# A minibinder against the bacterial ThiamineS protein

Target, the ThiamineS protein: MRVTVVLPAVLRPSAGGAPQVELDVAAGSTLGGVLDVLGRRHPALERRLRDESRTLRRYVNFYLDGEECRGLDGAETELAEGAEVRVIPSVAGG

Starting binder, 66 residues: SNNEERVKGIIRFYLEAFLDLTPEEYYKVKDESKKEFKELVEKFGVTNAEELWNEVEAIVEEEYAQ

Computed backbone of the complex, before any changes:
């Protein structure tokens, strides 16, 4: 299953300068599972996205195909083939 | 307000991320990051986005001077 993680400019140096990272993950993988694979490839990037407990950082939001993951199952949100995950500085809902 | 907390979170994110970079890395992404930062904070009703960016820039660049 192929997933694309799209990065804001400020995070690109933590991924070797890439504006996005394409990953192959197991079918049925969650956002947390994708971030596990991403963090193994780019440890500096993982530090920006999750804390030491591997909990999603409060000031980072993840949009799955335009839909905010915080309004779904968070890290347990299941992804589909060709999913696009956008990393955006926090946009806490009111 | 919720918008005020969102803006504080955005500022904190950018400060922490930039302070992890080398100066060379920061300057490579500074201009595009400024654009993205301003667009994001303006989404939440900020009318002084340039001033907020200038504060972030000053903090980061003063740290590099030390």
């Amino acid at each position: 299953m192929r997933v694309t993680v799209v990065l804001p400019a400020v995070l690109r140096p933590s991924a070797g300068g890439a504006p996005q990272v394409e990953l192959d993950v197991a079918a049925g993988s969650t956002l947390g599972g994708v971030l596990d694979v991403l963090g193994r490839r780019h440890p500096a990037l993982e530090r920006r996205l999750r804390d030491e407990s591997r909990t999603l950082r409060r000031y980072v939001n993840f949009y799955l195909d335009g839909e905010e993951c915080r309004g779904l199952d968070g890290a347990e949100t299941e992804l589909a083939e060709g999913a696009e995950v956008r990393v955006i500085p926090s946009v806490a809902g009111g | 307000s919720n918008n005020e907390e969102r803006v504080k979170g955005i500022i904190r994110f950018y400060l922490e991320a930039f302070l992890d970079l080398t100066p060379e890395e920061y300057y490579k992404v500074k201009d595009e990051s400024k654009k993205e930062f301003k667009e994001l904070v303006e989404k939440f009703g900020v009318t002084n986005a340039e001033e907020l960016w200038n504060e972030v820039e000053a903090i980061v660049e003063e740290e590099y001077a030390q």

The site centred on a largely hydrophobic surface formed by target Pro8 to Pro13, Tyr59, Val60 and Val87 to Gly93. Target Arg12, Arg47, Arg48, Arg58 and Glu68 added charged groups. In the starting binder, helix 1 placed Phe13 on the hydrophobic surface, while helix 2 lay along target Ala9 to Pro13.

All structures and effects described here were computed, by predicting each complex and scoring its interface, and none was measured. Each mutant was made from, and compared with, the best design at that point, called the current lead.

## Helix 1 and its contacts with helix 2 alongside

The first mutant combined Ala17→Leu and Phe18→Leu in helix 1 with Val29→Ser in helix 2, and computed binding went up sharply. Ala17 had only grazed target Val10, Leu11 and Arg48, whereas Leu17 packed against them and reached target Tyr59, suggesting that it filled a space alanine had left open. Leu18 stayed on target Val10, and Ser29 kept target Pro13 but lost target Ala9.

Farther along the binder's helix, Glu5 gained a backbone hydrogen bond with target Ala92, Arg6 a salt bridge with target Glu68, and Ile10 a contact with target Pro89. This mutant alone could not divide the credit among its swaps. All three were carried forward as the current lead.

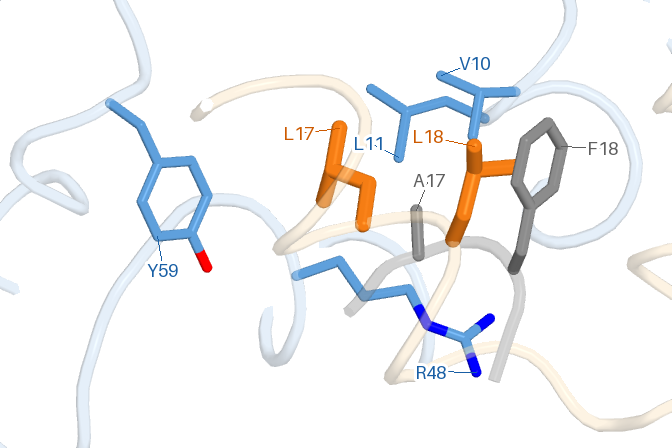
Ala17→Leu and Phe18→Leu, with old side chains in gray, new ones in orange, and target Val10, Leu11, Arg48 and Tyr59 in blue. Dashes in these pictures mark polar contacts in a single prediction; a bond that most other predictions lack is treated as absent in the text.

Glu5→Arg, near the start of helix 1, left computed binding about the same. Either residue made the hydrogen bond to target Ala92. That bond joined backbone to backbone, which probably explains why reversing the side chain's charge mattered so little. The current lead kept Glu5.

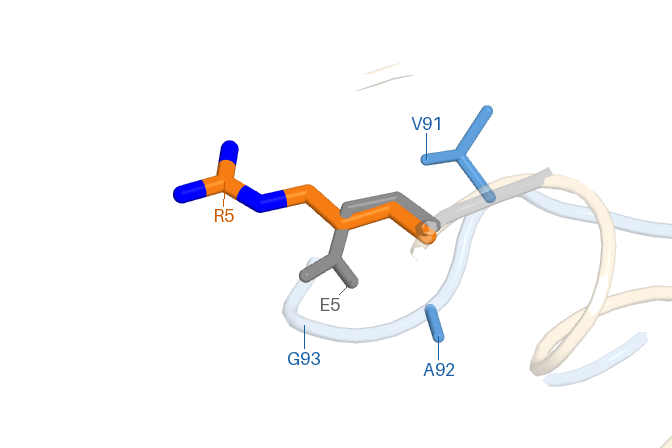
Glu5→Arg beside target Val91, Ala92 and Gly93.

A mutant with Gly9→Gln, Leu17→Pro and Glu36→Asp was expected to be a much weaker binder. Gln9 made only glancing contacts, as glycine had. Pro17 lost target Tyr59, and proline, which has no backbone amide hydrogen, also tends to disrupt helices. In helix 2, the shorter Asp36 gave up the salt bridge to target Arg12 and the hydrogen bond to the backbone of target Ala9. Any of these changes could have contributed.

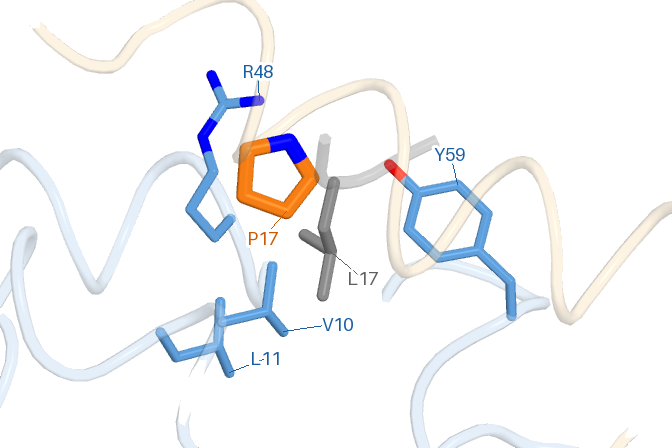
Leu17→Pro with target Val10, Leu11, Arg48 and Tyr59.

## The loop and the central hydrophobic patch

Leu21→Trp, in the loop after helix 1, made the design far less likely to bind, by the model. Leu21 had rested against target Arg48. With tryptophan, the binder could not be placed reliably on the target, so there were no new contacts to explain the loss.

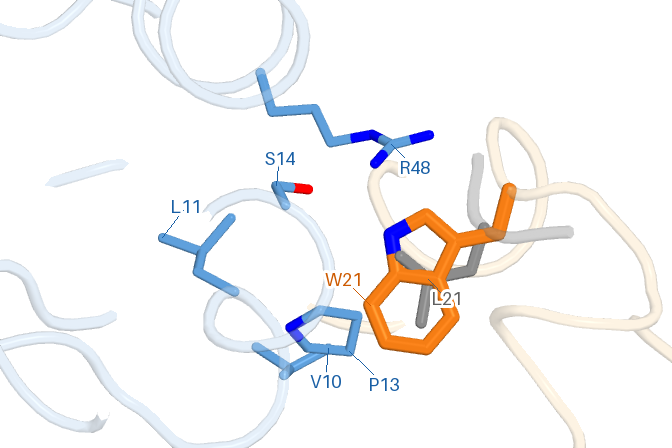
Leu21→Trp near target Val10, Leu11, Pro13, Ser14 and Arg48.

Together, Glu5→Gln, Arg6→Val and Phe13→Val were expected to hurt badly. The Phe13 ring had spanned target Pro8, Tyr59, Val60, Val87, Ile88 and Pro89, of which the smaller valine reached only Tyr59 and Pro89. Binder positions 5 and 6 also lost their hold on target Ala92, Val91 and Glu68. Removing the ring was a plausible cause, but its effect could not be separated from the others.

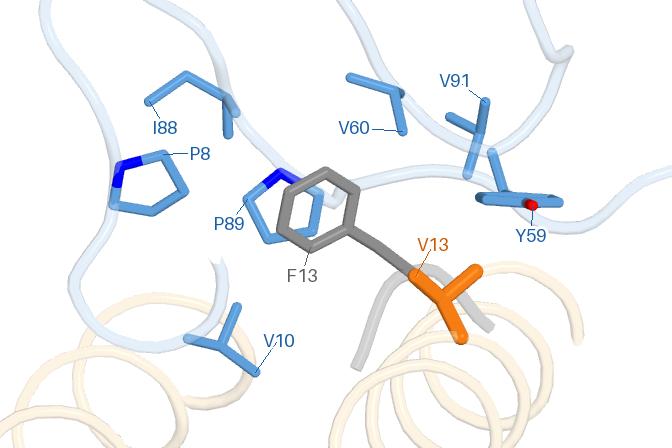
Phe13→Val among target Pro8, Val10, Tyr59, Val60, Ile88, Pro89 and Val91.

With Leu17→Ala, Ser29→Ala and Tyr64→Leu, computed binding went down steeply. Ala17 only brushed target Val10, Leu11 and Arg48, and the binder's links to target Ala92 and Glu68 disappeared. Ala29 still lay on target Pro13, and position 64 in helix 3 had no lasting target contact in either form. The contacts therefore pointed to position 17, without proving it responsible.

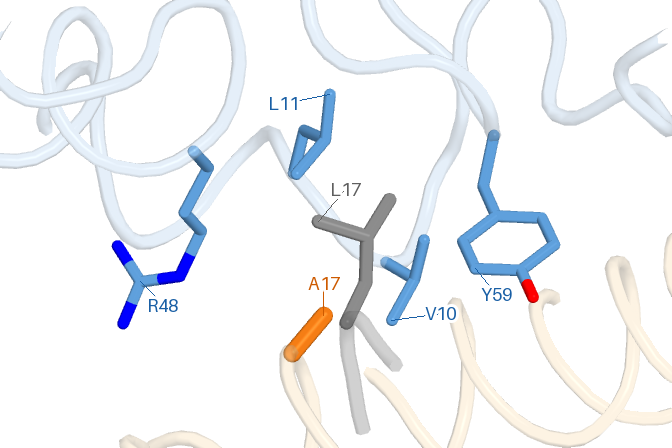
Leu17→Ala facing target Val10, Leu11, Arg48 and Tyr59.

A related mutant carried Leu17→Ala, Ser29→Ala and Glu42→Lys, and it too was expected to be a much weaker binder. The binder shifted on the target, Ala17 and Ala29 made only faint contact, and Arg6 let go of target Glu68 and Val91. Neither glutamate nor lysine at position 42 engaged the target steadily, leaving that swap's role unclear.

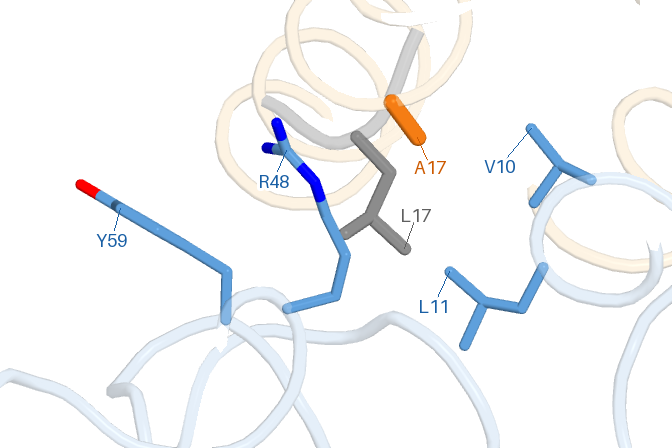
Leu17→Ala shown with target Val10, Leu11, Arg48 and Tyr59.

Leu21→Gly was expected to hurt greatly. Glycine scarcely reached target Arg48, whose hydrogen bond to the binder's backbone moved from Asp20 to Leu17. Removing the side chain may have cost both packing and a well-defined loop shape, since glycine allows a backbone much more freedom.

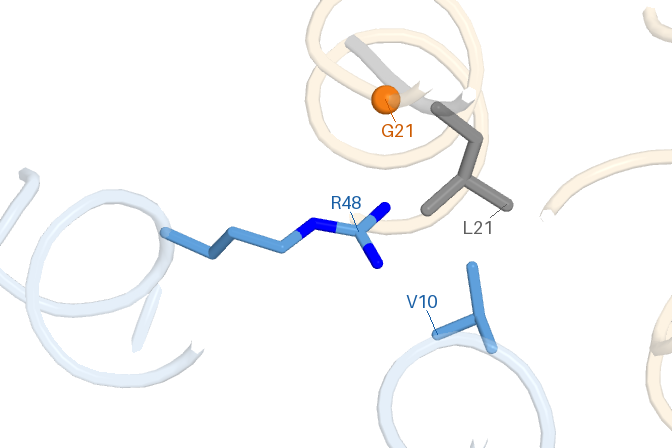
Leu21→Gly near target Val10 and Arg48.

Combining Gly9→Ala, Glu25→Asp and Ser29→Leu made the design less likely to bind, by the model. Ala9 gained packing against target Val91, and Leu29 added target Ala9. However, the shorter Asp25 lost the salt bridge to target Arg48, and binder Glu5 lost its backbone bond to target Ala92. The added hydrophobic contact apparently did not make up for the lost polar ones.

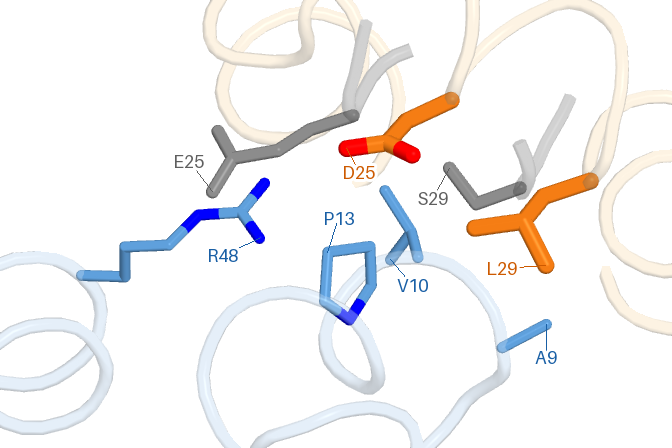
Ser29→Leu and Glu25→Asp with target Ala9, Val10, Pro13 and Arg48.

Leu17→Ala on its own sent computed binding far down. Alanine packed only against target Val10, giving up target Leu11, Arg48 and Tyr59. Binder Phe13 regained its starting contacts with target Val10 and Leu11, while the contacts that Glu5, Arg6 and Ile10 had acquired in the first mutant vanished. This isolated the importance of Leu17, and suggested that it helped seat the whole helix as well as filling its own patch.

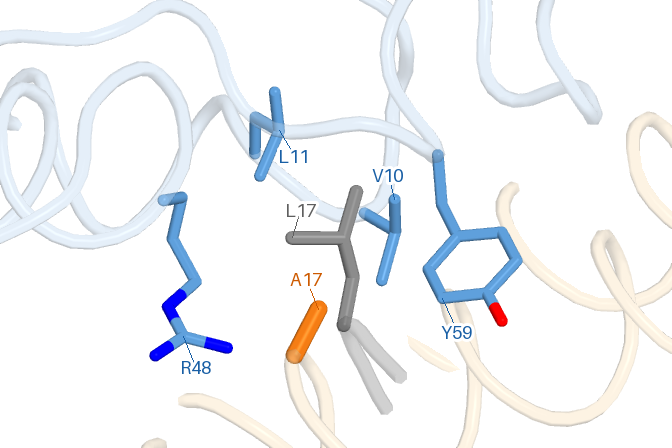
Leu17→Ala beside target Val10, Leu11, Arg48 and Tyr59.

The helix 1 swaps Arg12→Gln, Phe13→Met and Glu16→Met left the design much less likely to bind, by the model. All the original residues had leaned on target Tyr59, and binder Arg12 had sat close to the like charge of target Arg58. Any relief from removing that repulsion was apparently outweighed, perhaps by replacing a flat ring with flexible methionine. The predicted complex was too uncertain to check this.

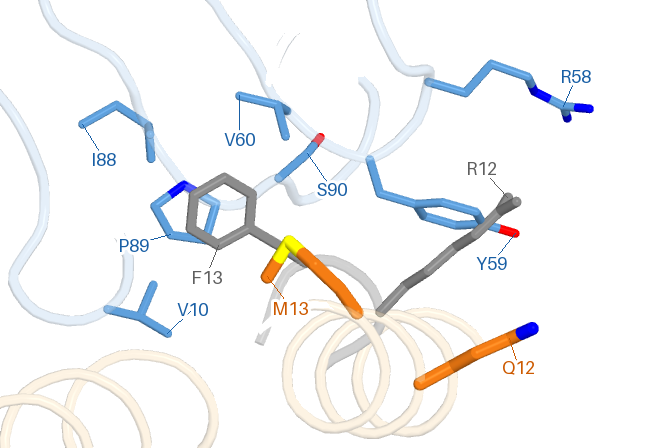
Phe13→Met and Arg12→Gln with target Val10, Arg58, Tyr59, Val60 and Ile88 to Ser90.

## From the loop to helices 2 and 3

Leu21→Glu was expected to give a much weaker binder. Glu21 kept the packing against target Arg48 and formed a salt bridge with it, but binder Glu25 lost its own bridge to that arginine. Asp20 also lost its backbone bond there, and Ser29 left target Pro13. The new acid seemed to displace existing interactions, a reminder that a new salt bridge need not be a net gain.

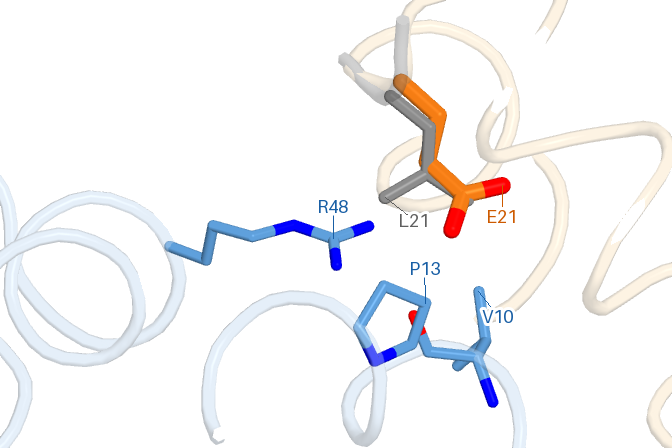
Leu21→Glu near target Val10, Pro13 and Arg48.

Ser29→Tyr was expected neither to help nor to hurt appreciably. The ring kept target Pro13 and reached target Arg12, while binder Ser33 lost its hydrogen bond to the backbone of target Val10. Gain and loss may have cancelled. Position 29 evidently had room for a large side chain, but the current lead retained serine.

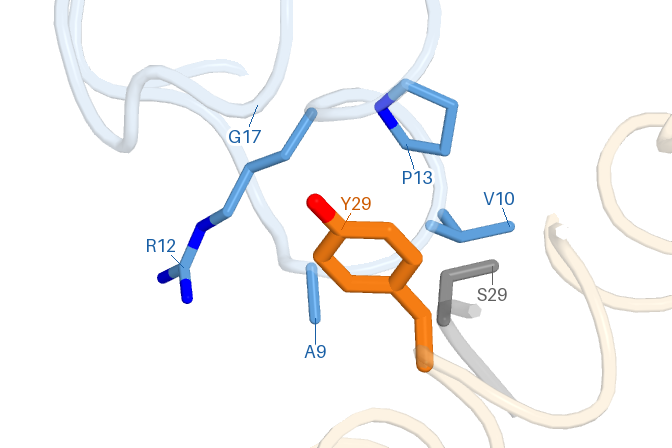
Ser29→Tyr alongside target Ala9, Val10, Arg12, Pro13 and Gly17.

When Tyr64→Leu was made alone, computed binding went up. Neither side chain in this helix 3 position touched the target consistently, and the only new contact was between binder Glu36 and target Pro8. The contacts did little to explain the gain, which may have come indirectly from how the binder's helices packed together. The same swap had earlier been part of a losing mutant, where Leu17→Ala probably masked it. Leu64 now joined Leu17, Leu18 and Ser29 in the current lead.

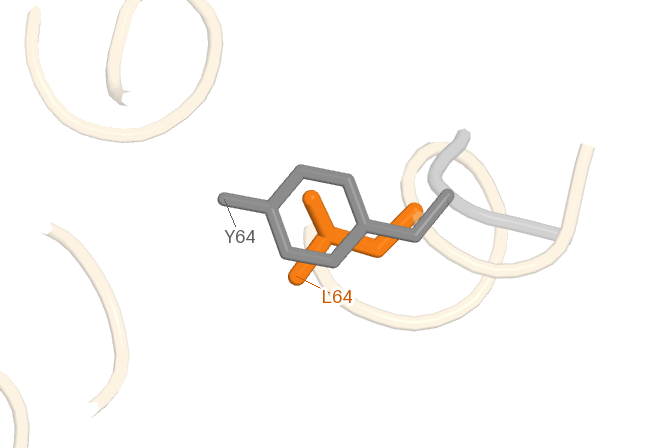
Tyr64→Leu, with no target residue near enough to be drawn.

## Light contacts in helix 1 and the loop

Gly9→Thr was expected to hurt severely. Glycine had sat lightly against target Pro89 to Ala92. Threonine packed against target Tyr59 and Ser90, but binder Glu5 lost target Ala92, Arg6 lost target Glu68, and Phe13 lost target Val87. A side chain here probably kept helix 1 from settling as before, which would also fit the mutants containing glutamine or alanine at position 9.

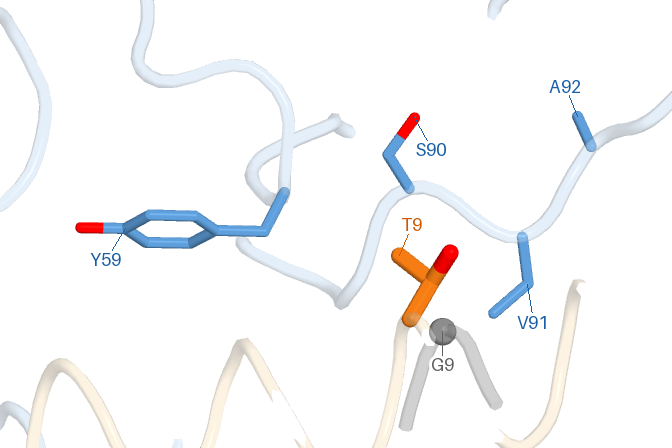
Gly9→Thr beside target Tyr59, Ser90, Val91 and Ala92.

With Leu21→Arg, computed binding went down by a wide margin. In the current lead, Leu21 only skimmed target Val10 and Arg48. Arginine packed against that valine and bonded to its backbone, but binder Ser33 lost its bond to the same residue, and Glu25 lost its bridge to target Arg48. Since tryptophan, glycine, glutamate and arginine all fared poorly, leucine's size and lack of charge may have served mainly to keep the loop and its neighbours in place.

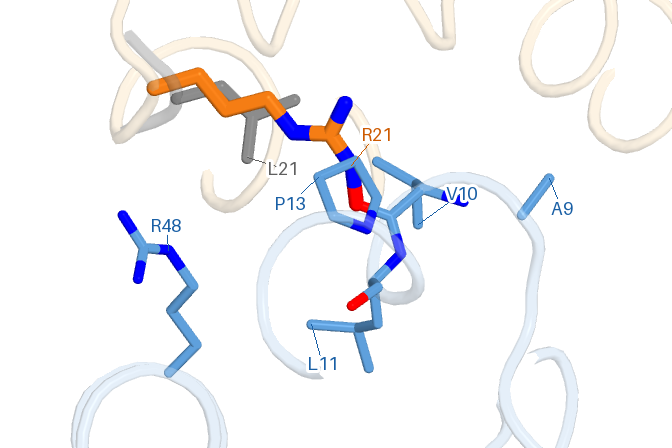
Leu21→Arg near target Ala9, Val10, Leu11, Pro13 and Arg48.

## The polar edges

A mutant carrying Arg6→Pro, Ser33→Leu and Glu36→Lys was far less likely to bind, by the model. No trustworthy bound arrangement emerged, so only the old contacts offered clues. Proline could not replace the salt bridge to target Glu68, nor leucine the side-chain hydrogen bond to the backbone of target Val10. Lysine put a positive charge where Glu36 had paired with target Arg12.

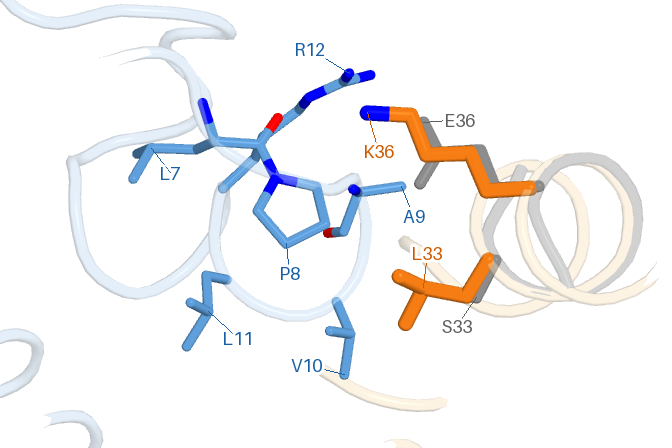
Glu36→Lys and Ser33→Leu, laid onto the earlier design's pose, with target Leu7 to Arg12.

Glu16→Leu, Glu32→Lys and Ser33→Arg together were expected to hurt heavily, and again the binder's position was unresolved. Glu16 had lain against target Tyr59, Glu32 had just reached target Ala9, and Ser33 had bonded to the backbone of target Val10. Losing that small hydroxyl, or adding positive charge near target Arg12, could have been responsible.

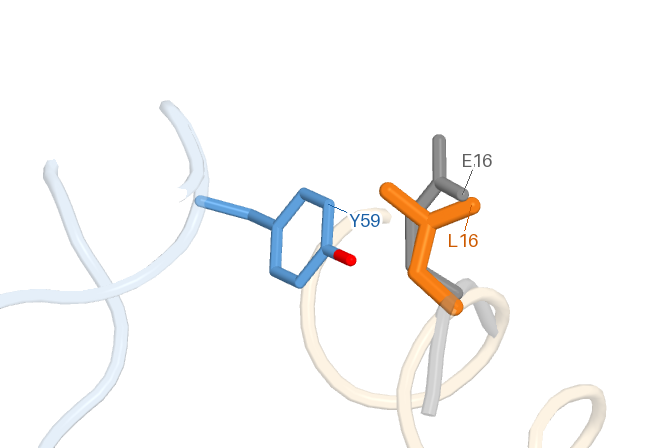
Glu16→Leu, laid onto the earlier design's pose, with target Tyr59.

Glu16→Arg left computed binding essentially unchanged. Arginine rested on target Tyr59 as glutamate had, and binder Arg12 gained a hydrogen bond to the backbone of target Arg58. The packing probably relied on the hydrocarbon stretch that both side chains share, whatever their charge. The swap was not carried forward.

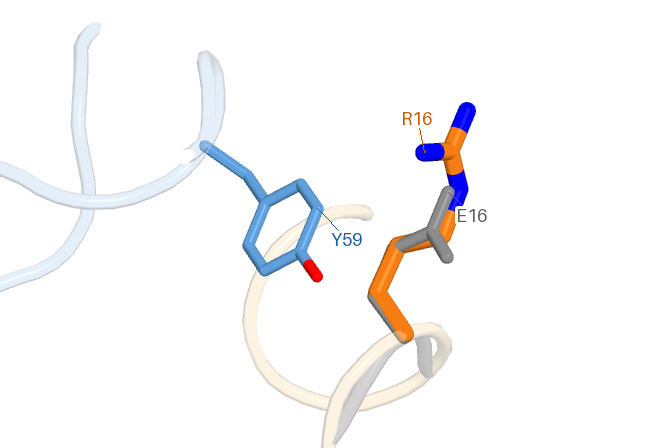
Glu16→Arg beside target Tyr59.

## The interface as a whole

The best design carried Ala17→Leu, Phe18→Leu, Val29→Ser and Tyr64→Leu, and was expected to be a much stronger binder than the starting one, with a confidently predicted interface.

Final binder: SNNEERVKGIIRFYLELLLDLTPEEYYKSKDESKKEFKELVEKFGVTNAEELWNEVEAIVEEELAQ

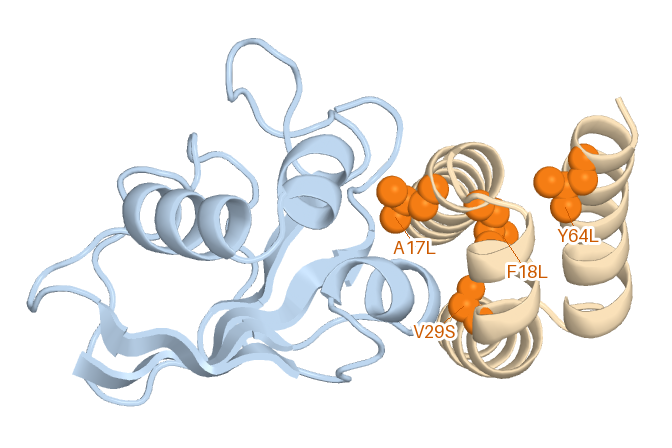
The final complex, with the target in pale blue, the binder in pale orange and the side chains that differ from the start as orange spheres.

The predictions favored a hydrophobic face on helix 1. The clearest requirement was a side chain like leucine at position 17, covering target Val10, Leu11 and Tyr59 where alanine fell short. Phe13 supplied a broad aromatic contact around target Tyr59 and Pro89, though it was only ever swapped alongside other residues. Binder Ile10 and Leu40 added packing on target Pro89, and Tyr14 and Leu18 on target Val10. Glycine at position 9 and leucine at 21 were strongly preferred despite their slight contacts, and leucine was favored over tyrosine at 64, away from the site.

Around that face, the favored design paired binder Asp20 and Glu25 with target Arg48, Glu36 with target Arg12, and Arg6 with target Glu68, while Ser33 and Glu36 bonded to the target's backbone. None of these binder residues was swapped alone. Positions 5 and 16 tolerated arginine, and 29 tolerated tyrosine. The predictions argued against shrinking position 17, adding a side chain at 9 or replacing Leu21. On the less direct evidence of combined swaps, they also disfavored removing the Phe13 ring, putting proline in helix 1, enlarging Ser33, and shortening the target-facing acids of helix 2 or reversing their charge.